Substitutions in a minibinder against a Micromonosporaceae sigma factor

The starting design is a 78-residue minibinder that lays two helices against a sigma factor from Micromonosporaceae, or possibly one domain of that protein. All structures here are computed, and every outcome reflects a predicted interface rather than a measured affinity.

Target: MTDRYPAPPEGFADFVTARSAALLRSAWLLTGDAGRAEDLLQTVLAGAWRRWSTVVAAGHPEAYLRRALFTTYVSWWRRPVAGRVPGRHATGGHRTR

Starting design: DRERRRELERLLARLERERDRLERIMERYAEVLFALEDEDDEAARERRERIYEAYIAAHKEAIRVNRKINIVERLLAQ

Predicted structure:
């Protein structure tokens, strides 16, 4: 009797199992980097988990998720660099054009 | 100074419009690439390759514009 965690939405786990490889390829195409592609896909799937009935009712879950990959990716690069963000230390400053 | 601030605000608005334009271009290229994924012939493969190169070029330009936006925003916050 350890059913304290909410169950995933009906059909979500099966969809992810069937489609995650294709969605990961879409994420890799957008980001150009395998690690960022994995992070992007996980973020988008977490959002889809919350909205799964809406996604299914629309009838095109693959297209919905690919658009979510793009809009989420755009929001990531707009953020300014902060001290604890992923990335390399700047080693020097040069004036550039 | 008020003149310098106005110039920075005008520059920011111009850069934001350019970022928006580049992001729309990137989205259109990405949509075409997703649609072409299932095409098997050599012409489709060559087209995908050209469109991917264009997507990457627009992406790099959008990053460059966004860096300028961040700099201008920091100057305006002073």
């Amino acid at each position: 009797m350890t059913d304290r965690y909410p169950a995933p939405p009906e059909g979500f786990a099966d969809f992810v199992t069937a489609r995650s490889a294709a969605l990961l390829r879409s994420a890799w195409l957008l980001t150009g980097d395998a690690g960022r592609a994995e992070d992007l896909l996980q973020t988008v799937l977490a959002g889809a988990w919350r909205r799964w009935s809406t996604v299914v009712a629309a009838g095109h879950p693959e297209a919905y998720l690919r658009r979510a990959l793009f809009t989420t990716y755009v929001s990531w690069w707009r953020r300014p660099v902060a001290g604890r963000v992923p990335g390399r230390h700047a080693t020097g400053g040069h004036r550039t054009r | 100074d008020r003149e310098r601030r106005r110039e920075l605000e005008r520059l920011l608005a111009r850069l934001e419009r350019e970022r928006d334009r580049l992001e729309r271009i990137m989205e259109r290229y990405a949509e075409v690439l997703f649609a072409l994924e299932d095409e098997d012939d050599e012409a489709a493969r060559e087209r995908r390759e050209r469109i991917y190169e264009a997507y990457i070029a627009a992406h790099k330009e959008a990053i460059r514009v966004n860096r300028k936006i961040n700099i201008v925003e920091r100057l305006l916050a002073q």

The binder's first helix sets Met26, Leu33 and Phe34 against largely nonpolar surface, while Asp20, Glu23, Glu27 and Glu37 pair with target arginines. Its second helix meets target Leu29, Leu30, Tyr73 and Trp77. Target residues are labelled as such, and all others are the binder's. Each trial modifies the baseline, the best design so far.

Trial 1. Glu23Asp shortens a side chain that packs against target Val74 and Trp77 and forms a salt bridge with target Arg78. The predicted effect is weaker binding. Aspartate keeps the salt bridge but loses the packing, suggesting that glutamate's extra methylene matters alongside its charge.

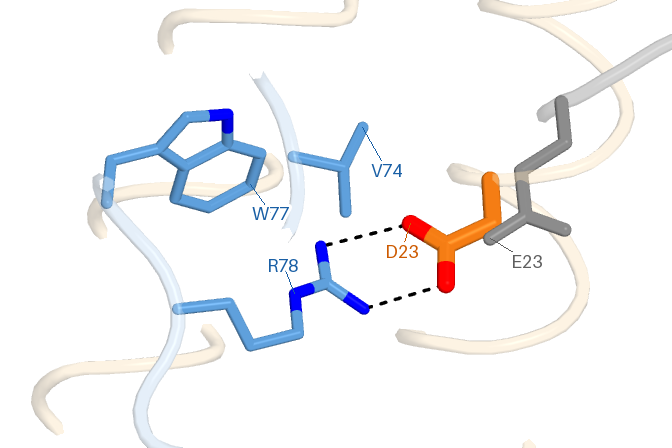
Glu23Asp beside target Val74, Trp77 and Arg78, with the old side chain gray, the new one orange and target residues blue. Here and below, any dashes link polar atoms that lie close in one sampled model; the text goes by what most predictions agree on, which may be fewer bonds.

Trial 2. Glu27Asp comes with Tyr55Arg. Glu27 pairs with target Arg67 and rests on target Phe70, while Tyr55 packs against target Leu30 and hydrogen-bonds to its backbone. What this variant does to predicted binding is reduce it sharply. No reliable pose emerges. Shorter reach or a charge beside leucine could each be responsible.

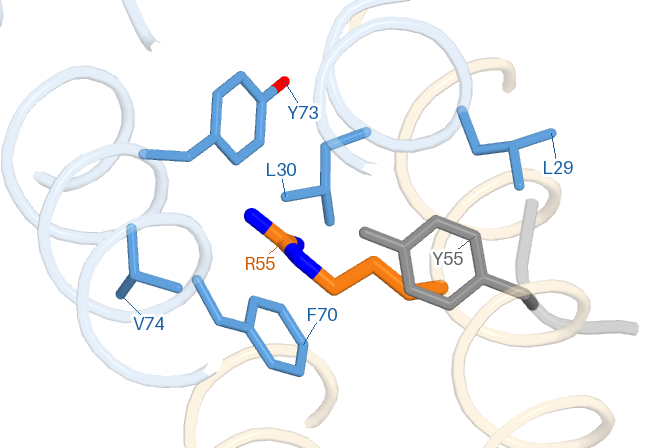
Tyr55Arg with target Leu29, Leu30 and Phe70.

Trial 3. Glu23Pro and Glu37Arg replace the acids that pair with target Arg78 and with target Arg25 and Arg66, respectively. According to the prediction, the variant binds far worse than the baseline. Its placement is uncertain. Proline may disrupt the helix and arginine may repel its neighbours, but their effects cannot be separated.

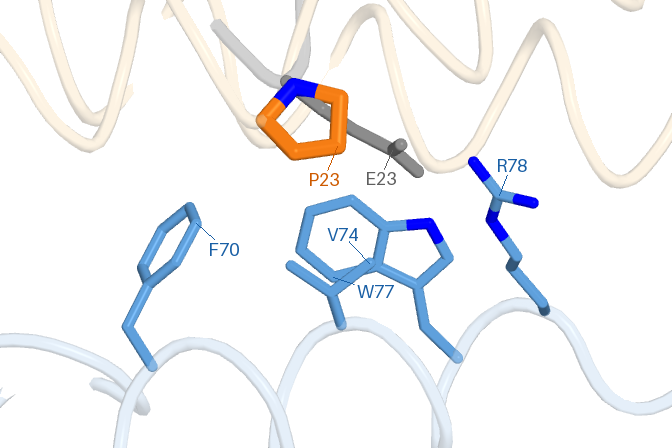
Glu23Pro, overlaid on the earlier pose, near target Val74, Trp77 and Arg78.

Trial 4. Met26Gln and Tyr55Leu alter the methionine lying on target Phe70 and Trp77 and the tyrosine at target Leu30. The pair appears to impair predicted binding severely. The complex cannot be modelled with confidence. Glutamine brings polarity to an aromatic patch and leucine lacks a hydrogen-bonding hydroxyl, either of which might be costly.

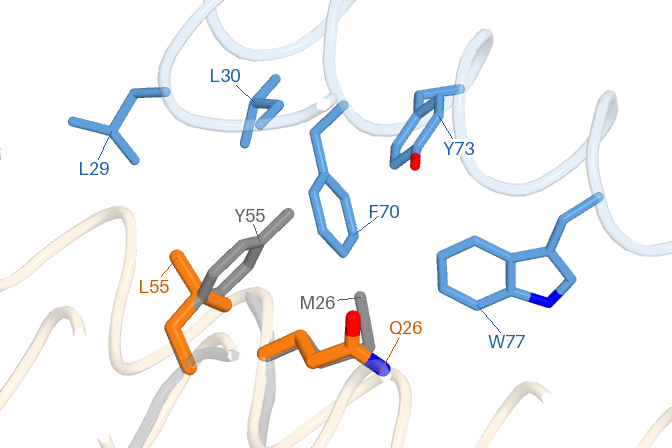
Met26Gln and Tyr55Leu, overlaid on the earlier pose, with target Leu30, Phe70 and Trp77.

Trial 5. Phe34Leu is combined with His59Tyr. Phe34 touches target Ser26, Leu30 and Arg66, while His59 hydrogen-bonds to target Tyr73 and packs against it and target Trp77. The expected effect is much weaker binding. No dependable arrangement is found. Leucine may underfill its site, or tyrosine may crowd the histidine's.

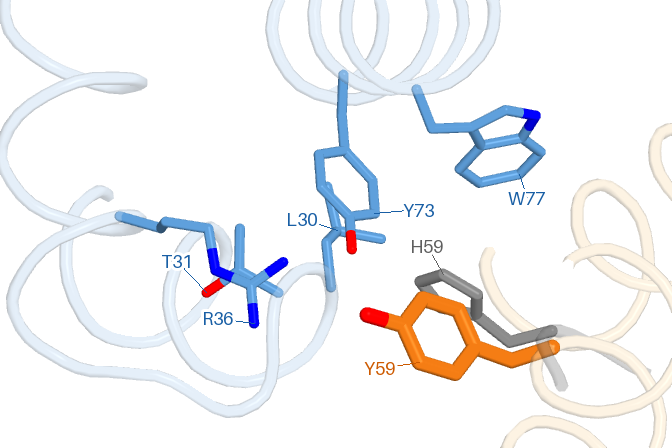
His59Tyr, overlaid on the earlier pose, near target Tyr73 and Trp77.

Trial 6. Asn70Asp adds a charge to a residue resting on target Pro80. What this does to predicted binding is essentially nothing, and the baseline stays. Aspartate only grazes the proline, so that loop contact seems dispensable.

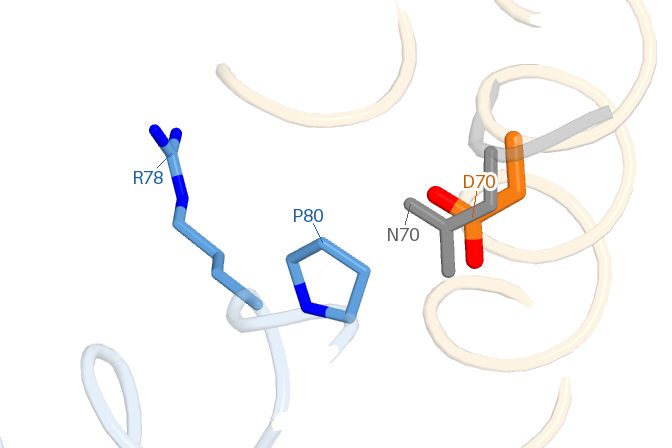
Asn70Asp with target Arg78 and Pro80.

Trial 7. Phe34Val replaces the ring touching target Ser26, Leu30 and Arg66 with a small branched side chain. According to the prediction, this variant binds worse than the baseline. Of the three, valine reaches only the arginine. Although Arg19 gains contact with target Trp77, that apparently does not offset the lost packing.

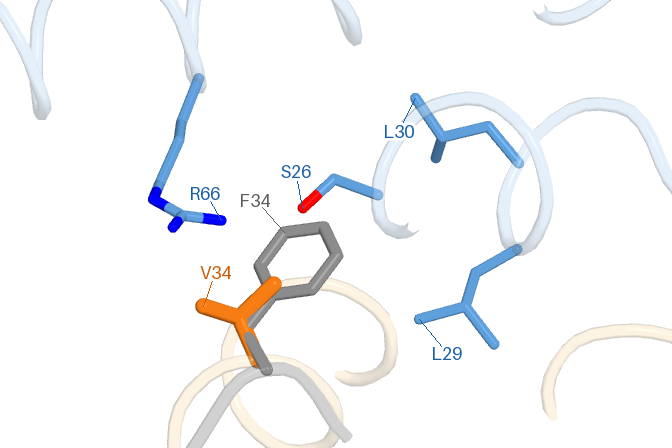
Phe34Val among target Ser26, Leu30 and Arg66.

Trial 8. Asn66Ala trims a residue lying against target Trp77 and Arg78. It appears to have no real effect on predicted binding and is not kept. Alanine still meets the tryptophan, though its arginine contact and the packing of His59 on target Trp77 are gone. The amide seems inessential.

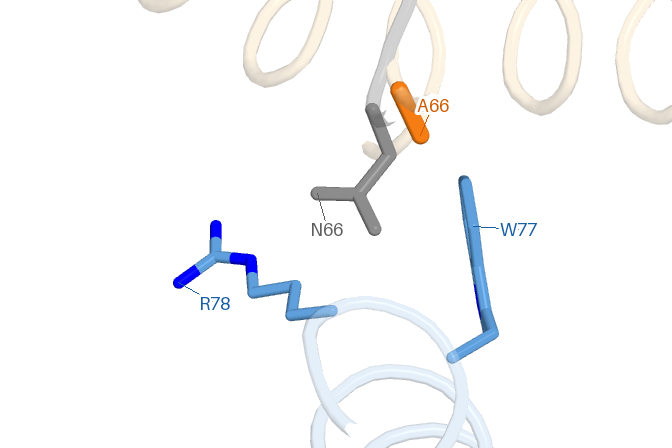
Asn66Ala beside target Trp77 and Arg78.

Trial 9. Phe34Trp enlarges the ring that contacts target Ser26, Leu30 and Arg66. The predicted effect is stronger binding, and this variant becomes the baseline. Tryptophan keeps those contacts and adds a hydrogen bond to the backbone of target Ser26, as the pose shifts and Asn70 leaves target Pro80. Together with the valine result, this suggests that the site rewards a broad aromatic surface, perhaps helped by the indole NH.

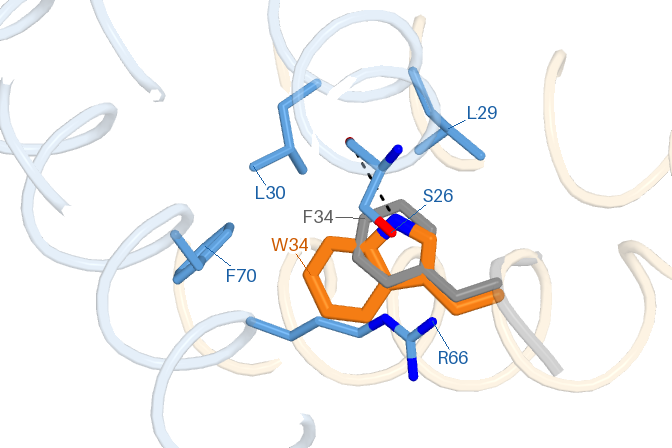
Phe34Trp with target Ser26, Leu30 and Arg66, the old binder overlaid on the new pose.

Trial 10. Ala62Trp and Ile63Lys change two residues touching target Trp77, with Ile63 also reaching target Val85. Predicted binding is essentially unchanged, and neither is kept. In a shifted pose, Trp62 spreads across target Tyr73, Val74 and Trp77, Lys63 retains only target Trp77, and Tyr52 gains target Leu29. However, Glu23, Met26 and His59 all lose target Trp77, so the new packing may merely replace the old.

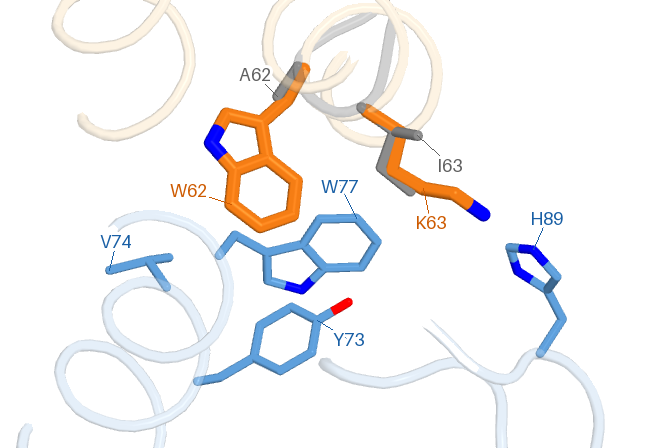
Ala62Trp and Ile63Lys near target Tyr73, Val74 and Trp77, the old binder overlaid on the new pose.

Trial 11. Arg19Ala and Leu33Val shrink an arginine pressed against the like-charged target Arg78 and a leucine touching target Leu29. According to the prediction, the variant binds better than the baseline, and both substitutions carry forward. The new residues scarcely reach those partners. The binder repositions, with Tyr52 packing on target Leu29 and hydrogen-bonding to its backbone, and Glu23 gaining target Phe70. Glu23 and His59 lose target Trp77, and Asn66 loses a backbone hydrogen bond to target Arg78. Relief of repulsion is plausible, but neither substitution can be credited alone.

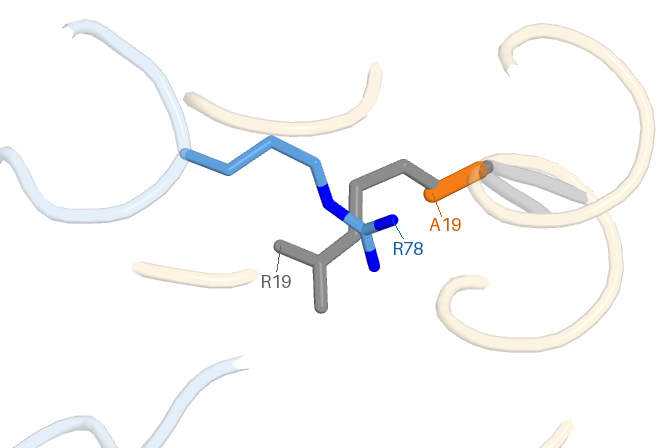
Arg19Ala beside target Arg78, the old binder overlaid on the new pose.

Trial 12. Tyr52Asp replaces the ring that packs on target Leu29 and hydrogen-bonds to its backbone. It appears to impair predicted binding. Aspartate hardly reaches the leucine and probably cannot donate to a backbone carbonyl. Val33 gains contact with target Leu29 and Asn66 with target Trp77, evidently without compensating.

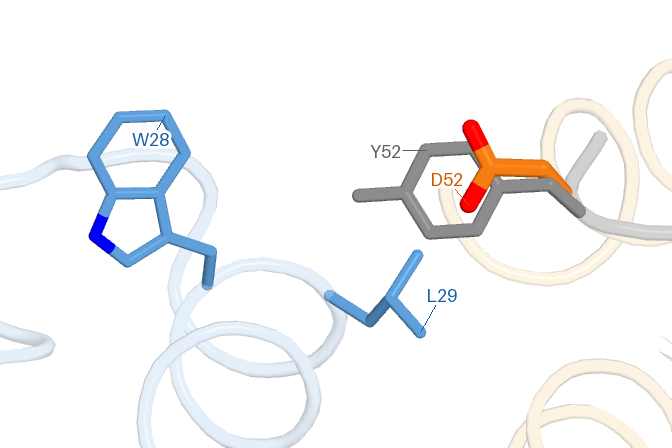
Tyr52Asp with target Trp28 and Leu29.

Trial 13. Glu23Ile and Glu37Gln neutralize two acids. Glu23 touches target Phe70 and Val74 and pairs with target Arg78, while Glu37 packs and pairs with target Arg25. The computed effect is far weaker binding. The pose moves, leaving Ile23 against target Arg66 and Gln37 without a stable partner, and Glu27 loses its bridge to target Arg67. The salt bridges may jointly hold the helix in register.

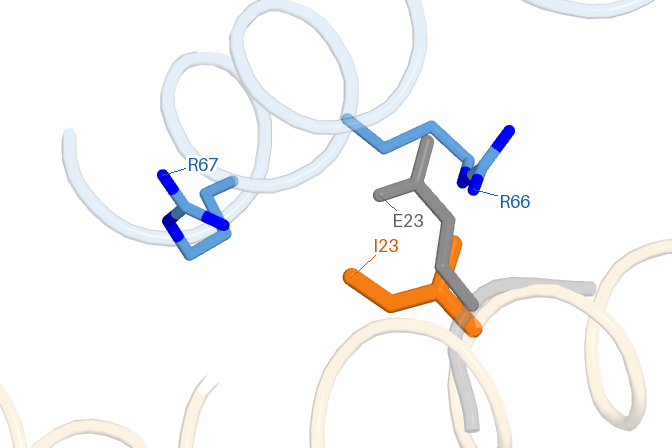
Glu23Ile with target Arg66 and Arg67, the old binder overlaid on the new pose.

Trial 14. Glu23Gln and Trp34Tyr change the acid paired with target Arg78 and the ring against target Ser26, Leu30 and Arg66. Predicted binding falls steeply relative to the baseline. No trustworthy pose results, so the lost charge and the smaller, hydroxyl-bearing ring both remain possible causes.

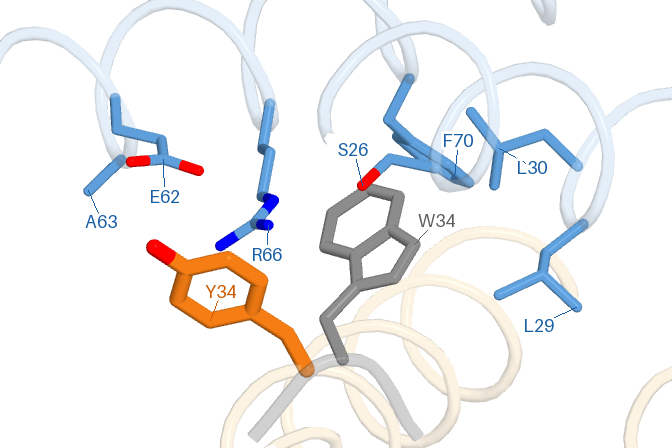
Trp34Tyr, overlaid on the earlier pose, among target Ser26, Leu30 and Arg66.

Trial 15. Glu27Asp, this time alone, shortens the residue that pairs with target Arg67 and lies on target Phe70. According to the prediction, it binds far worse than the baseline. The binder has no well-defined placement. Because the charge is preserved, lost reach or aspartate's poorer helix propensity may be responsible, and this substitution could also account for trial 2.

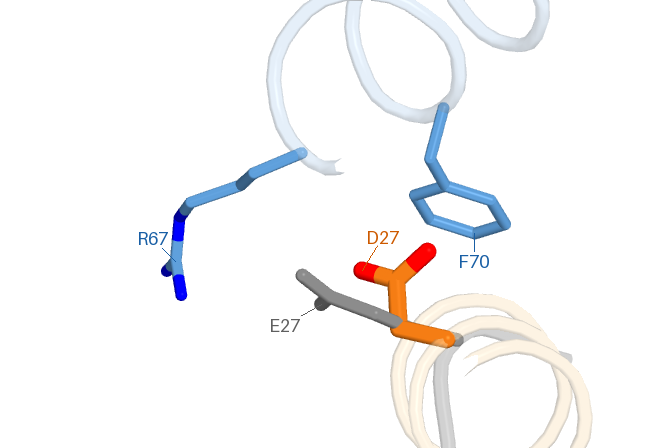
Glu27Asp, overlaid on the earlier pose, beside target Arg67 and Phe70.

Trial 16. Ile69Gln and Arg74Lys change residues with no lasting target contact. They appear to leave predicted binding about the same and are not kept. Neither new side chain engages the target, which probably explains the tolerance, although the pose shifts and Glu37 loses its packing on target Arg25.

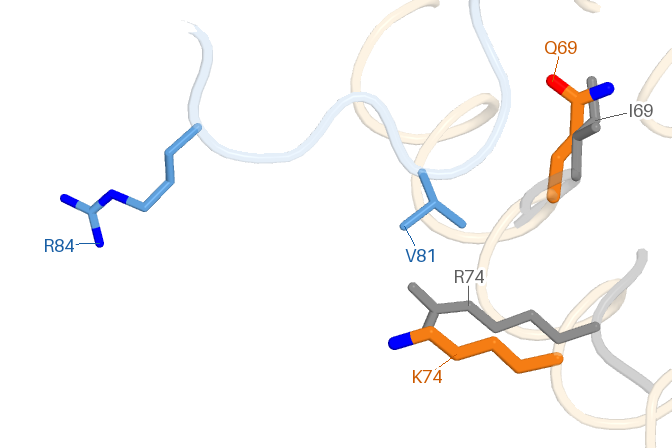
Ile69Gln and Arg74Lys with target Val81 and Arg84.

Trial 17. Tyr52His exchanges the ring at target Leu29 for a smaller one. The predicted effect is binding that is neither stronger nor weaker, so tyrosine stays. Histidine preserves the packing and the backbone hydrogen bond, and Val33 also meets the leucine. Unlike aspartate, both rings offer a flat surface and a donor, which may be what this site needs.

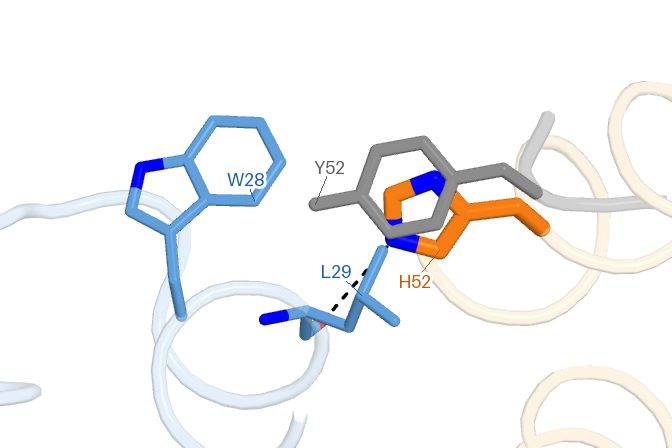
Tyr52His with target Trp28 and Leu29.

Trial 18. Glu16Ser and Glu27Arg replace acids paired with target Arg78 and Arg67, respectively; Glu27 also rests on target Phe70. What the pair does to predicted binding is essentially nothing, and it is not kept. Serine only brushes target Arg78, while Arg27 stays on the phenylalanine despite lying near the like-charged target Arg67. Set against Glu27Asp, this suggests that length matters more than charge at position 27.

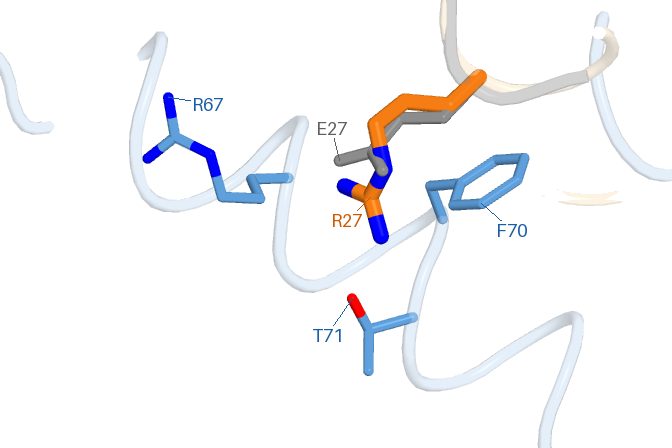
Glu27Arg with target Arg67, Phe70 and Thr71.

The best design overall comes from trial 11 and carries Arg19Ala, Leu33Val and Phe34Trp. Its interface is confidently modelled, and it is predicted to bind far better than the starting design.

Final design: DRERRRELERLLARLEREADRLERIMERYAEVVWALEDEDDEAARERRERIYEAYIAAHKEAIRVNRKINIVERLLAQ

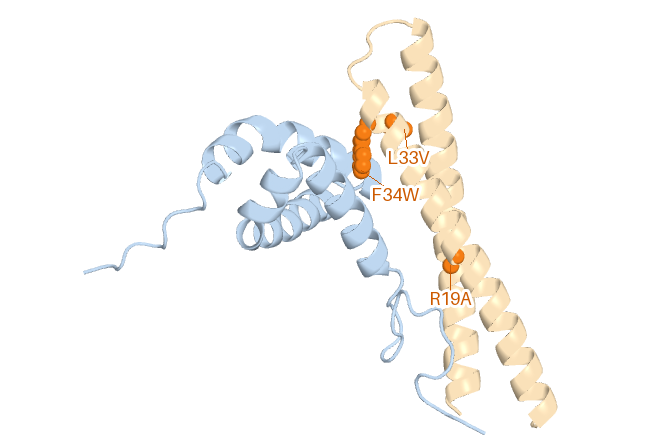
The final complex, with the target pale blue, the binder pale orange and side chains differing from the start as orange spheres.

For this target, the predictions favor nonpolar packing flanked by acids. Position 34 prefers a large aromatic against target Ser26, Leu30 and Arg66, with tryptophan the best tried. Position 52 suits a ring that can hydrogen-bond to the backbone of target Leu29. Position 23 favors glutamate, which both packs and pairs with target Arg78, and position 27 seems to need a long side chain over target Phe70. Met26, Glu37, Tyr55 and His59 are sensible to retain, although they were changed only in pairs. Positions 66, 69, 70 and 74 tolerate the changes tried.

The predictions argue against aspartate at 23, 27 or 52, valine at 34, and neutralizing Glu23 and Glu37 together. More tentatively, they favor small residues at 19 and 33, with no positive charge at 19 to face target Arg78.